# Reading a minibinder interface through its swaps: UPF0201 protein B9Q02_02305

The target was the UPF0201 protein B9Q02_02305 from Candidatus Marsarchaeota group 1, or possibly one domain of it. The site combined helices and loops, offering aromatic side chains, polar groups and exposed backbone.

Target sequence: MNLTNDVNAPPTNVKIRVETKVYVTEEVEKVKSAIYAIFDKLDLNYTQPKNNDEYGVLFGEAEGVDALAKLRQTLRRQKTLDAARSYLLRGLSESGFRFELNKQAAYAGWAVFCSDSSESPLGSISVSVECDNPMSVIDWLATPTIDGVPIDELGKRNIKRKTVKGGKETELFDDF

Starting binder, a helical design of 72 residues: GMSEEEVYERVYEKYMESEESLPAILSKLAMEGSKEEKKVVNKIFQFFAELGPKEGMEKFKREMERLRRERR

Predicted complex (target, then binder):
Amino acid sequence: MNLTNDVNAPPTNVKIRVETKVYVTEEVEKVKSAIYAIFDKLDLNYTQPKNNDEYGVLFGEAEGVDALAKLRQTLRRQKTLDAARSYLLRGLSESGFRFELNKQAAYAGWAVFCSDSSESPLGSISVSVECDNPMSVIDWLATPTIDGVPIDELGKRNIKRKTVKGGKETELFDDF
Amino acid sequence: GMSEEEVYERVYEKYMESEESLPAILSKLAMEGSKEEKKVVNKIFQFFAELGPKEGMEKFKREMERLRRERR
């Protein structure tokens, strides 16, 4: 991470595509609910299975980082920013980044990354982000932490924090 | 790797003994666990997806107790 990046300033010029398979044993509206649990600011379109495919495709597109705002909030609530950052960096390219989310966890409102679609029963939710500066988007979305505290939140918590010398940290955040 | 019962025990122990949230504990295991451990975690995700947080946790505890009895 570049320490001079303003992780509170949302990045610009971002295009997002979300896509998942909908198997014939699944209900399209239920699969939509899994995506909406994590991405609540895009319209989803459904394409019927073709030929002998056992699945159709549900996809949506949006512009602007606002489409990632719920995901960002979810990762902070889950306190999984460090793990998420590792996965996002694995999908990094010059023009953006890509990642896969566990579809079953999304039904519960949980953002859980996976290495590929085979790790998610009935497929994964595939997310593609196109942008001019992928690192700035990743830094905003999965902000680096110090002792589990996102670096943009350190000032907000210091009022309650005591200096601990030679011992472990005792209190960083209120429980959610 | 861990057996199904051991997955439940480890998850519950961490949840009760630490300030980690349940999504955080399950997410780490889902991302880093063995193939069999990931299958167990995916079943647990389904409990919470179908039942919500309170009743999902109740089902989690019931399944853990059932597995303990089957190991005896």

Every complex described here was a computed model, and every binding outcome was a prediction rather than a measurement.

At the start, the binder's helix 2 lay against target Q78, Y87, W110, V112 and F113. Its helix 3 met target N102, Q104, A105, Y107 and E119, and also reached W110. All swaps were in the binder, and every residue numbered above 72 belongs to the target. Each mutant was built on the running best and replaced it only if predicted to bind better.

## K28→E

The K28→E mutant was predicted to bind better and became the running best. Neither lysine nor glutamate at this helix 2 position touched the target steadily. Elsewhere, binder M31 gained contact with target A83, and binder A49 with Q104. Reversing the charge may have suited the local electrostatics, but no direct contact explained the gain.

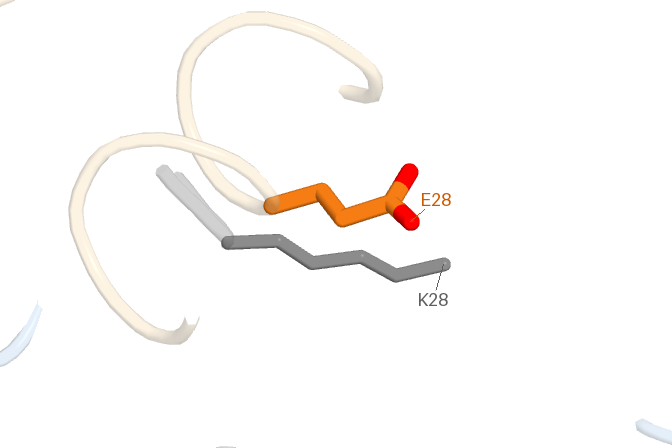
K28→E, with the old side chain gray and the new one orange; target residues, blue in close-ups, were too distant to draw. Here and below, any dashes link polar atoms that lie close in one sampled model; the text goes by what most predictions agree on, which may be fewer bonds.

## S18→T

With S18→T, the design was predicted to bind worse, so serine stayed. This loop position had no lasting target contact in either form. The binder shifted and its A49 left target Q104, though the contacts did not reveal why an added methyl group would cause that.

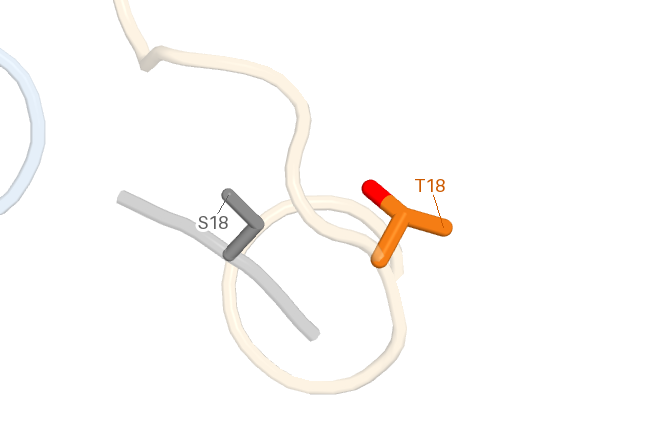
S18→T, with the old binder laid onto the new pose and no target residue near enough to draw.

## F45→V and Q46→R

Together, F45→V and Q46→R gave a mutant predicted to bind better, and both were kept. On helix 3, phenylalanine had spanned target N102, Q104, A105, W110 and V112, whereas valine met only Q104 and A105. Binder Q46 had rested on Q104, while arginine just grazed P121.

The binder moved, giving up some contacts at L26 and M31 but gaining hydrogen bonds: S21 to the backbone of target Q78, S27 to the backbone of F113, and the E28 backbone to Y87. Removing the bulky ring may have allowed this new seating, although neither swap was tested alone.

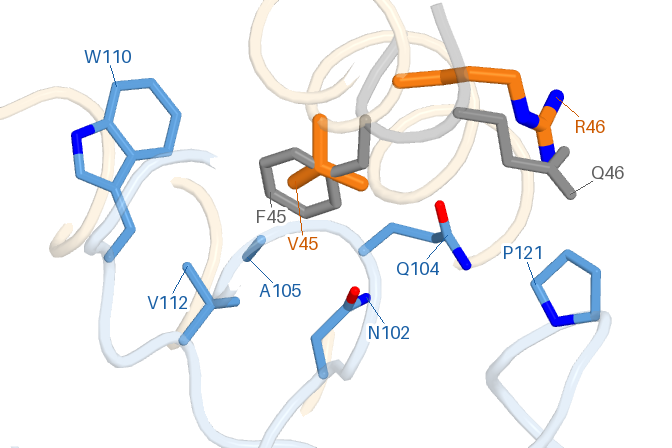
F45→V and Q46→R beside target N102, Q104, A105, W110, V112 and P121.

## K35→E, N42→Q and V45→F

The mutant combining K35→E, N42→Q and V45→F was predicted to bind far worse and was dropped. Among these helix 3 residues, K35 had lacked a steady partner, N42 had hydrogen-bonded to target N102 and the E119 backbone, and V45 had touched Q104 and A105. The mutant could not be placed reliably, so crowding by the larger side chains remained a guess.

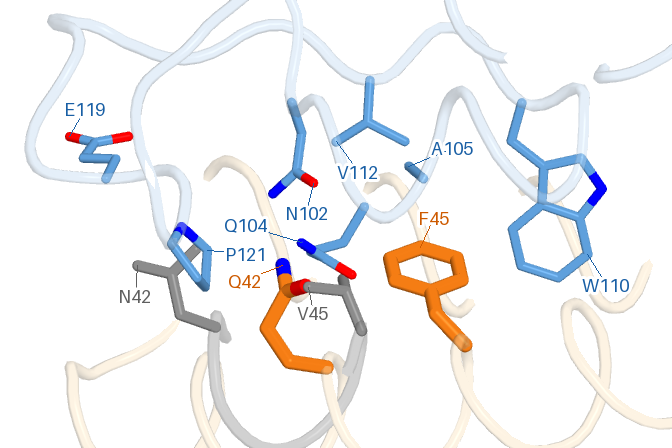
V45→F and N42→Q among target residues including N102, Q104, A105, W110 and E119.

## S21→T, K35→P and V45→A

Better binding was predicted for S21→T, K35→P and V45→A, and all three entered the running best. In the binder's loop, threonine preserved serine's hydrogen bond to the target Q78 backbone and added packing against that residue, plausibly through its methyl group. Proline, like K35, had no steady target contact, and alanine still reached Q104 and A105.

Binder L26 also settled against target W110 and V112, and A49 against Y107, while the E28 bond to Y87 disappeared. Closer packing may have helped, but no single swap could take the credit.

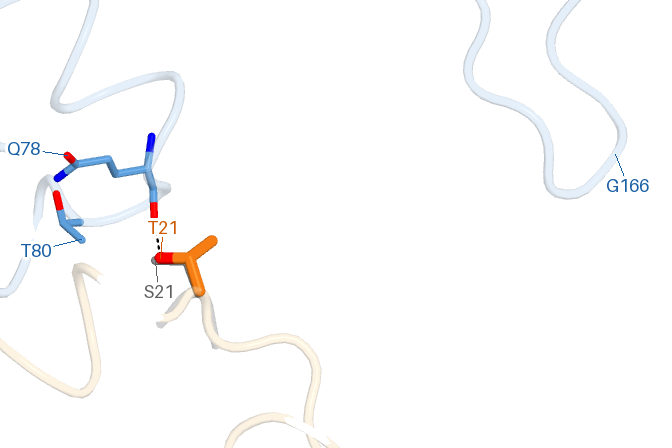
S21→T with target Q78, T80 and G166.

## S18→T alongside T21

On the updated running best, S18→T was again predicted to bind worse and was discarded. Serine had made no steady contact, whereas threonine's backbone hydrogen-bonded to target K168. However, binder A30 lost its contacts with C114 and S115, and M31 left F113. Those distant losses may have outweighed the new bond.

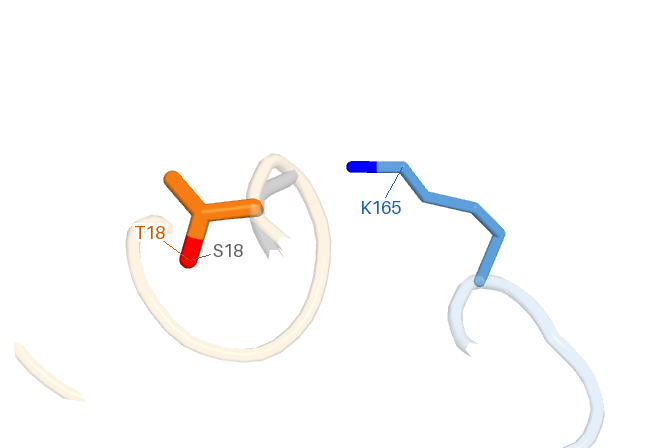
S18→T near target K165, with the old binder laid onto the new pose.

## T21→A

The single swap T21→A was predicted to make binding far worse, so threonine remained. Alanine only brushed target Q78, losing both the packing and the hydrogen bond to its backbone. Because alanine has no hydroxyl, the result suggested that this small polar attachment mattered considerably.

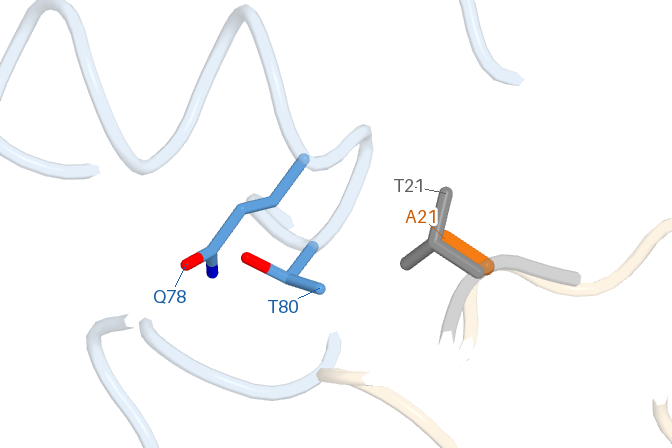
T21→A beside target Q78 and T80.

## E28→K, A30→L and E32→Q

Carrying E28→K, A30→L and E32→Q on helix 2, this mutant was predicted to bind worse and was set aside. Position 28 stayed at the fringe of the interface. Leucine still touched target C114 and made backbone hydrogen bonds to Y87 and S115, replacing alanine's backbone-to-backbone bond with S115. Neutral glutamine lost the salt bridge from E32 to target R90. That lost charge pair was a plausible cost, but the mutant also undid the favorable K28→E swap.

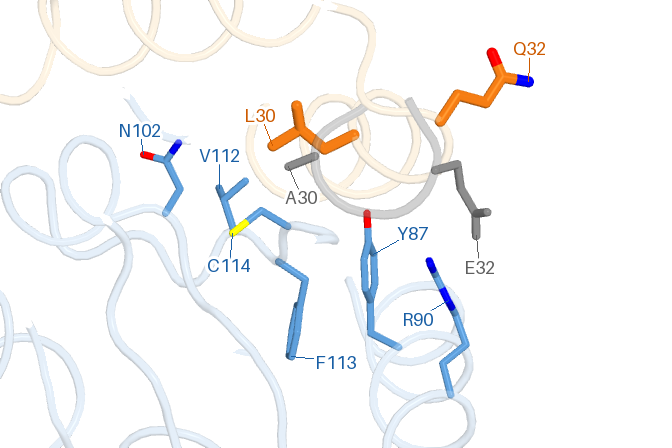
A30→L and E32→Q with target residues including Y87, R90, F113 and C114.

## S27→A

Far worse binding was predicted for S27→A, which was not kept. From helix 2, serine had hydrogen-bonded to the backbone of target F113, while alanine merely skimmed T80, A83 and Y87. The binder shifted, and packing was lost at T21, L26 and A30. The hydroxyl probably helped hold the helix in register with the target loop.

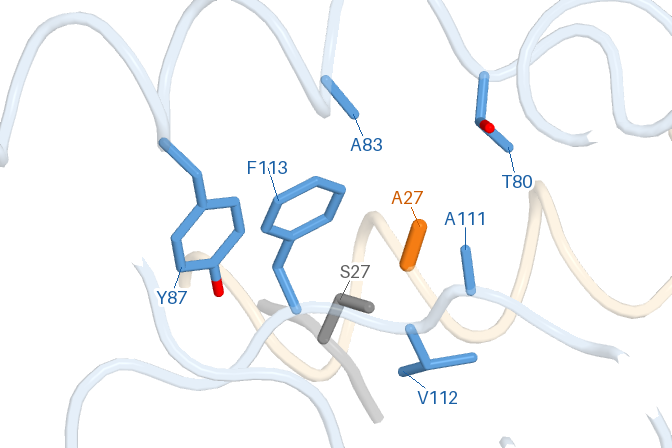
S27→A among target T80, A83, Y87, A111, V112 and F113.

## P23→V and F48→A

The P23→V and F48→A mutant was predicted to bind far worse, leaving the running best unchanged. On helix 2, valine retained proline's contacts with target Q78 and W110 and added T80. On helix 3, alanine still touched W110, though the binder moved. The contacts alone did not explain the drop; losing proline's rigidity or phenylalanine's broad surface could have contributed.

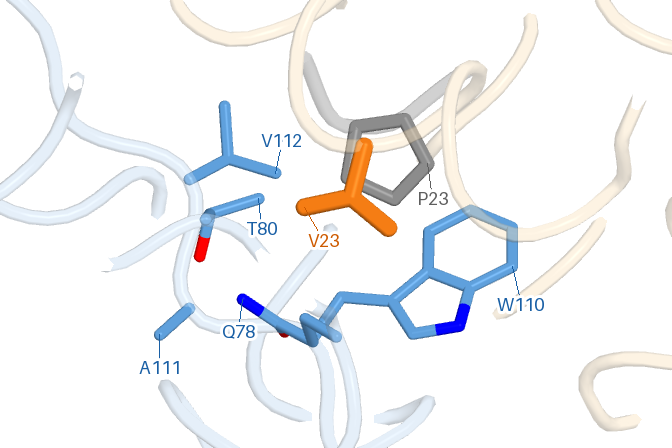
P23→V with target Q78, T80, W110, A111 and V112.

## N42→H

After N42→H, the design was predicted to bind far worse, and asparagine was retained. Its hydrogen bond from helix 3 to target N102 gave way to histidine packing against Q104 and P121. The ring probably could not place its polar atoms where the compact amide had. A new salt bridge from binder E19 to target K162 did not rescue the mutant.

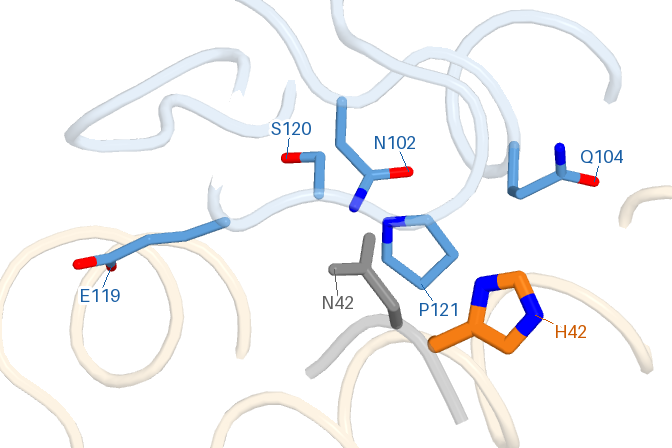
N42→H beside target N102, Q104, E119, S120 and P121.

## M31→L

M31→L yielded a mutant predicted to bind worse, and it went no further. From helix 2, methionine had stretched across target Y87, R90, F113, C114 and S115. Leucine touched S86, Y87 and R90 and made a backbone hydrogen bond to Y87, but missed the loop. The neighboring A30 contacts and E32 salt bridge vanished too. A flexible, unbranched chain seemed better suited to spanning the target's helix and loop.

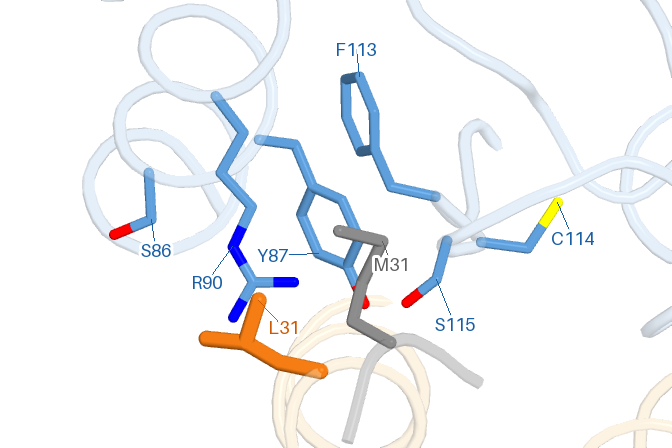
M31→L with target S86, Y87, R90, F113, C114 and S115.

## A30→Q and N42→Q

Worse binding was predicted for A30→Q with N42→Q, so neither was adopted. Q30 still touched target C114 and bonded to S115, though no longer backbone to backbone. Q42 kept the hydrogen bond to N102 and added contact with S120. Yet the binder shifted, its M31 left F113 and C114, and its K38 lost a hydrogen bond to S115. The longer side chains may have kept their partners at their neighbors' expense.

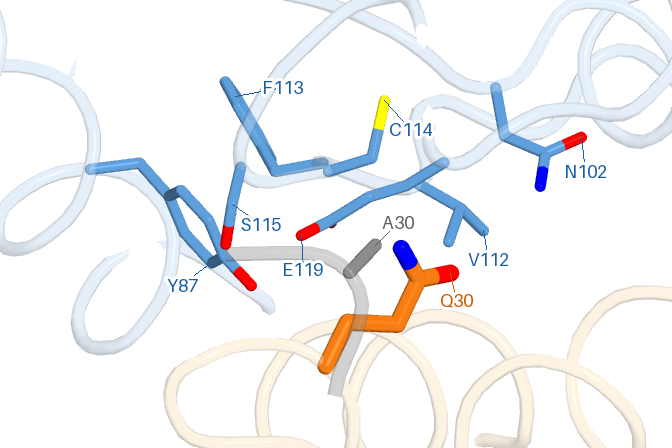
A30→Q among target residues including Y87, F113, C114 and S115.

## L22→Y

The L22→Y mutant was predicted to bind far worse and was rejected. Leucine, on helix 2, had rested against target W110. With tyrosine, the model gave no dependable arrangement of the complex. The larger, more polar ring may not have fitted, but there were no reliable contacts to confirm it.

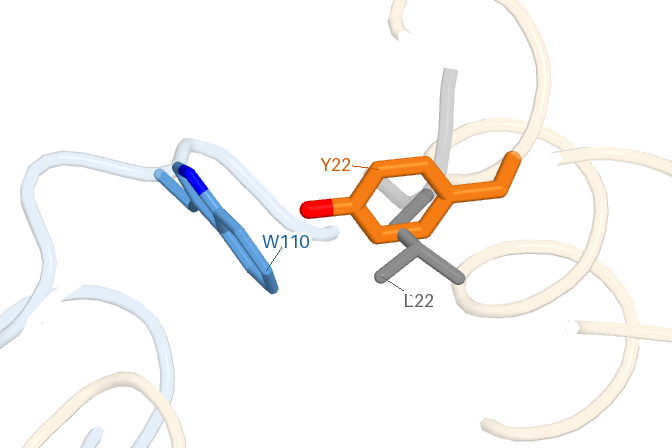
L22→Y beside target W110, with the mutant laid onto the earlier design's pose.

## E28→M

With E28→M, the design was predicted to bind about as well as before, and glutamate stayed. Both side chains only grazed target Y87. Since a neutral residue served equally, the earlier gain here may have come from removing lysine more than from adding negative charge.

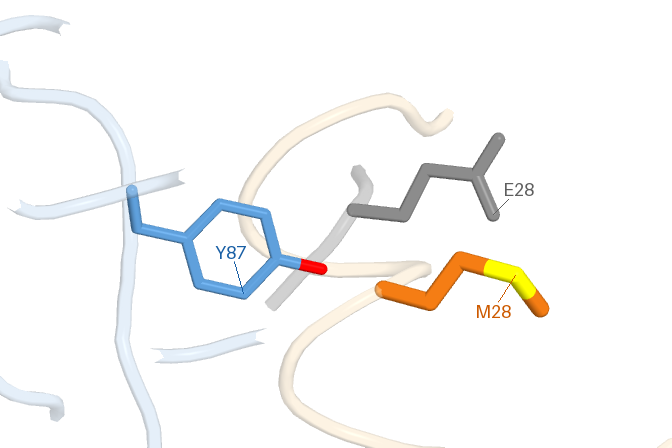
E28→M near target Y87.

## A24→S, L26→M and V41→I

Predicted binding hardly changed with A24→S, L26→M and V41→I, and the running best stood. On helix 2, serine firmed up a glancing contact with target T80, and methionine met W110 and V112 as leucine had. On helix 3, position 41 remained marginal. The binder shifted, and its gains and losses apparently balanced.

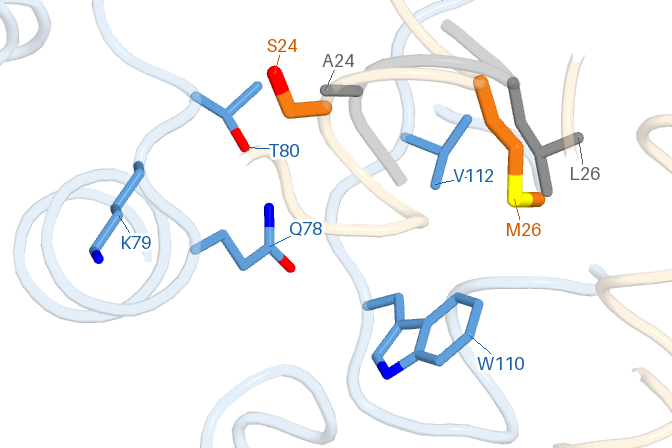
L26→M and A24→S with target Q78, K79, T80, W110 and V112.

## A49→M

The A49→M mutant was predicted to bind better and became the running best. From helix 3, alanine had touched only target Y107, while methionine reached Q104 as well. Its long, pliable side chain probably covered more of this target helix. Binder S27 and N42 gained packing on F113 and S120, respectively. The backbone-to-backbone bond between binder A30 and target S115 was lost, suggesting that it was dispensable.

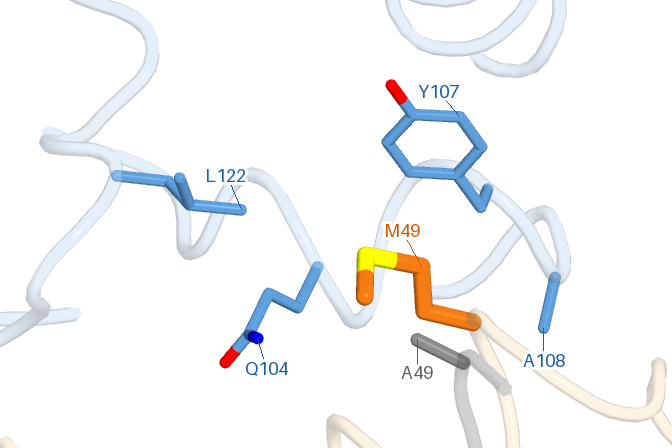
A49→M beside target Q104, Y107, A108 and L122.

## E19→Y, A30→N and K38→Q

Combining E19→Y, A30→N and K38→Q gave a mutant predicted to bind far worse, and none was carried forward. Loop residue E19 had brushed target K168, and A30 had lain against C114. On helix 3, K38 had formed a hydrogen bond to S115 and a salt bridge with E119. Losing that positive charge was a plausible cause, but the mutant had no trustworthy placement and the swaps could not be separated.

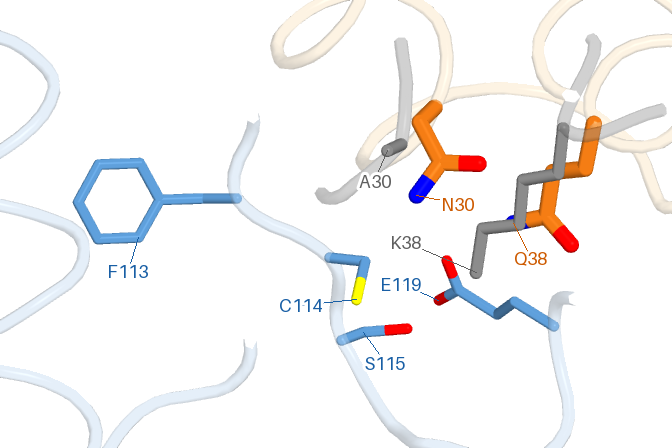
A30→N and K38→Q near target F113, C114, S115 and E119, with the mutant laid onto the earlier design's pose.

## The design with S21→T, K28→E, K35→P, F45→A, Q46→R and A49→M

The best design overall was: GMSEEEVYERVYEKYMESEETLPAILSELAMEGSPEEKKVVNKIARFFMELGPKEGMEKFKREMERLRRERR

It was predicted to bind far better than the start, and its interface was modeled with confidence. Helices 2 and 3 supplied most of the contacts. Beyond them, the backbones of binder Y15, S18 and E20 hydrogen-bonded to target K168, and binder P53 touched A108.

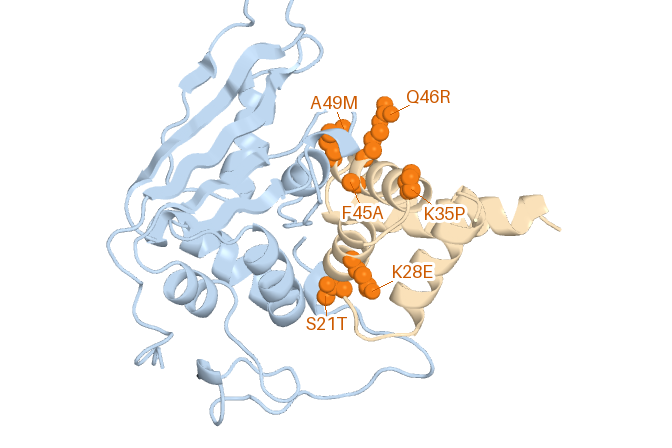
The final complex, with the target pale blue, the binder pale orange and side chains that differ from the start as orange spheres.

## What this target wanted from a binder

The predictions favored compact hydrogen-bonding side chains at three binder positions: hydroxyls at 21 and 27 for the backbones of target Q78 and F113, and asparagine at 42 for N102. Around these, they favored leucine at 22 against W110, methionine at 31 between Y87 and the F113 loop, and methionine at 49 over Q104 and Y107. Single swaps supported each choice.

Less certainly, because the swaps came in groups, the predictions favored small residues at binder positions 30 and 45, P23 and F48 beside target W110, and the charges of E32 and K38 opposite R90 and E119.

The changes to avoid, on these predictions, were removing either hydroxyl, enlarging residue 42, or placing tyrosine at 22, leucine at 31, lysine at 28 or threonine at 18. A new contact alone was a poor guide, since several mutants gained one and were still predicted to bind worse.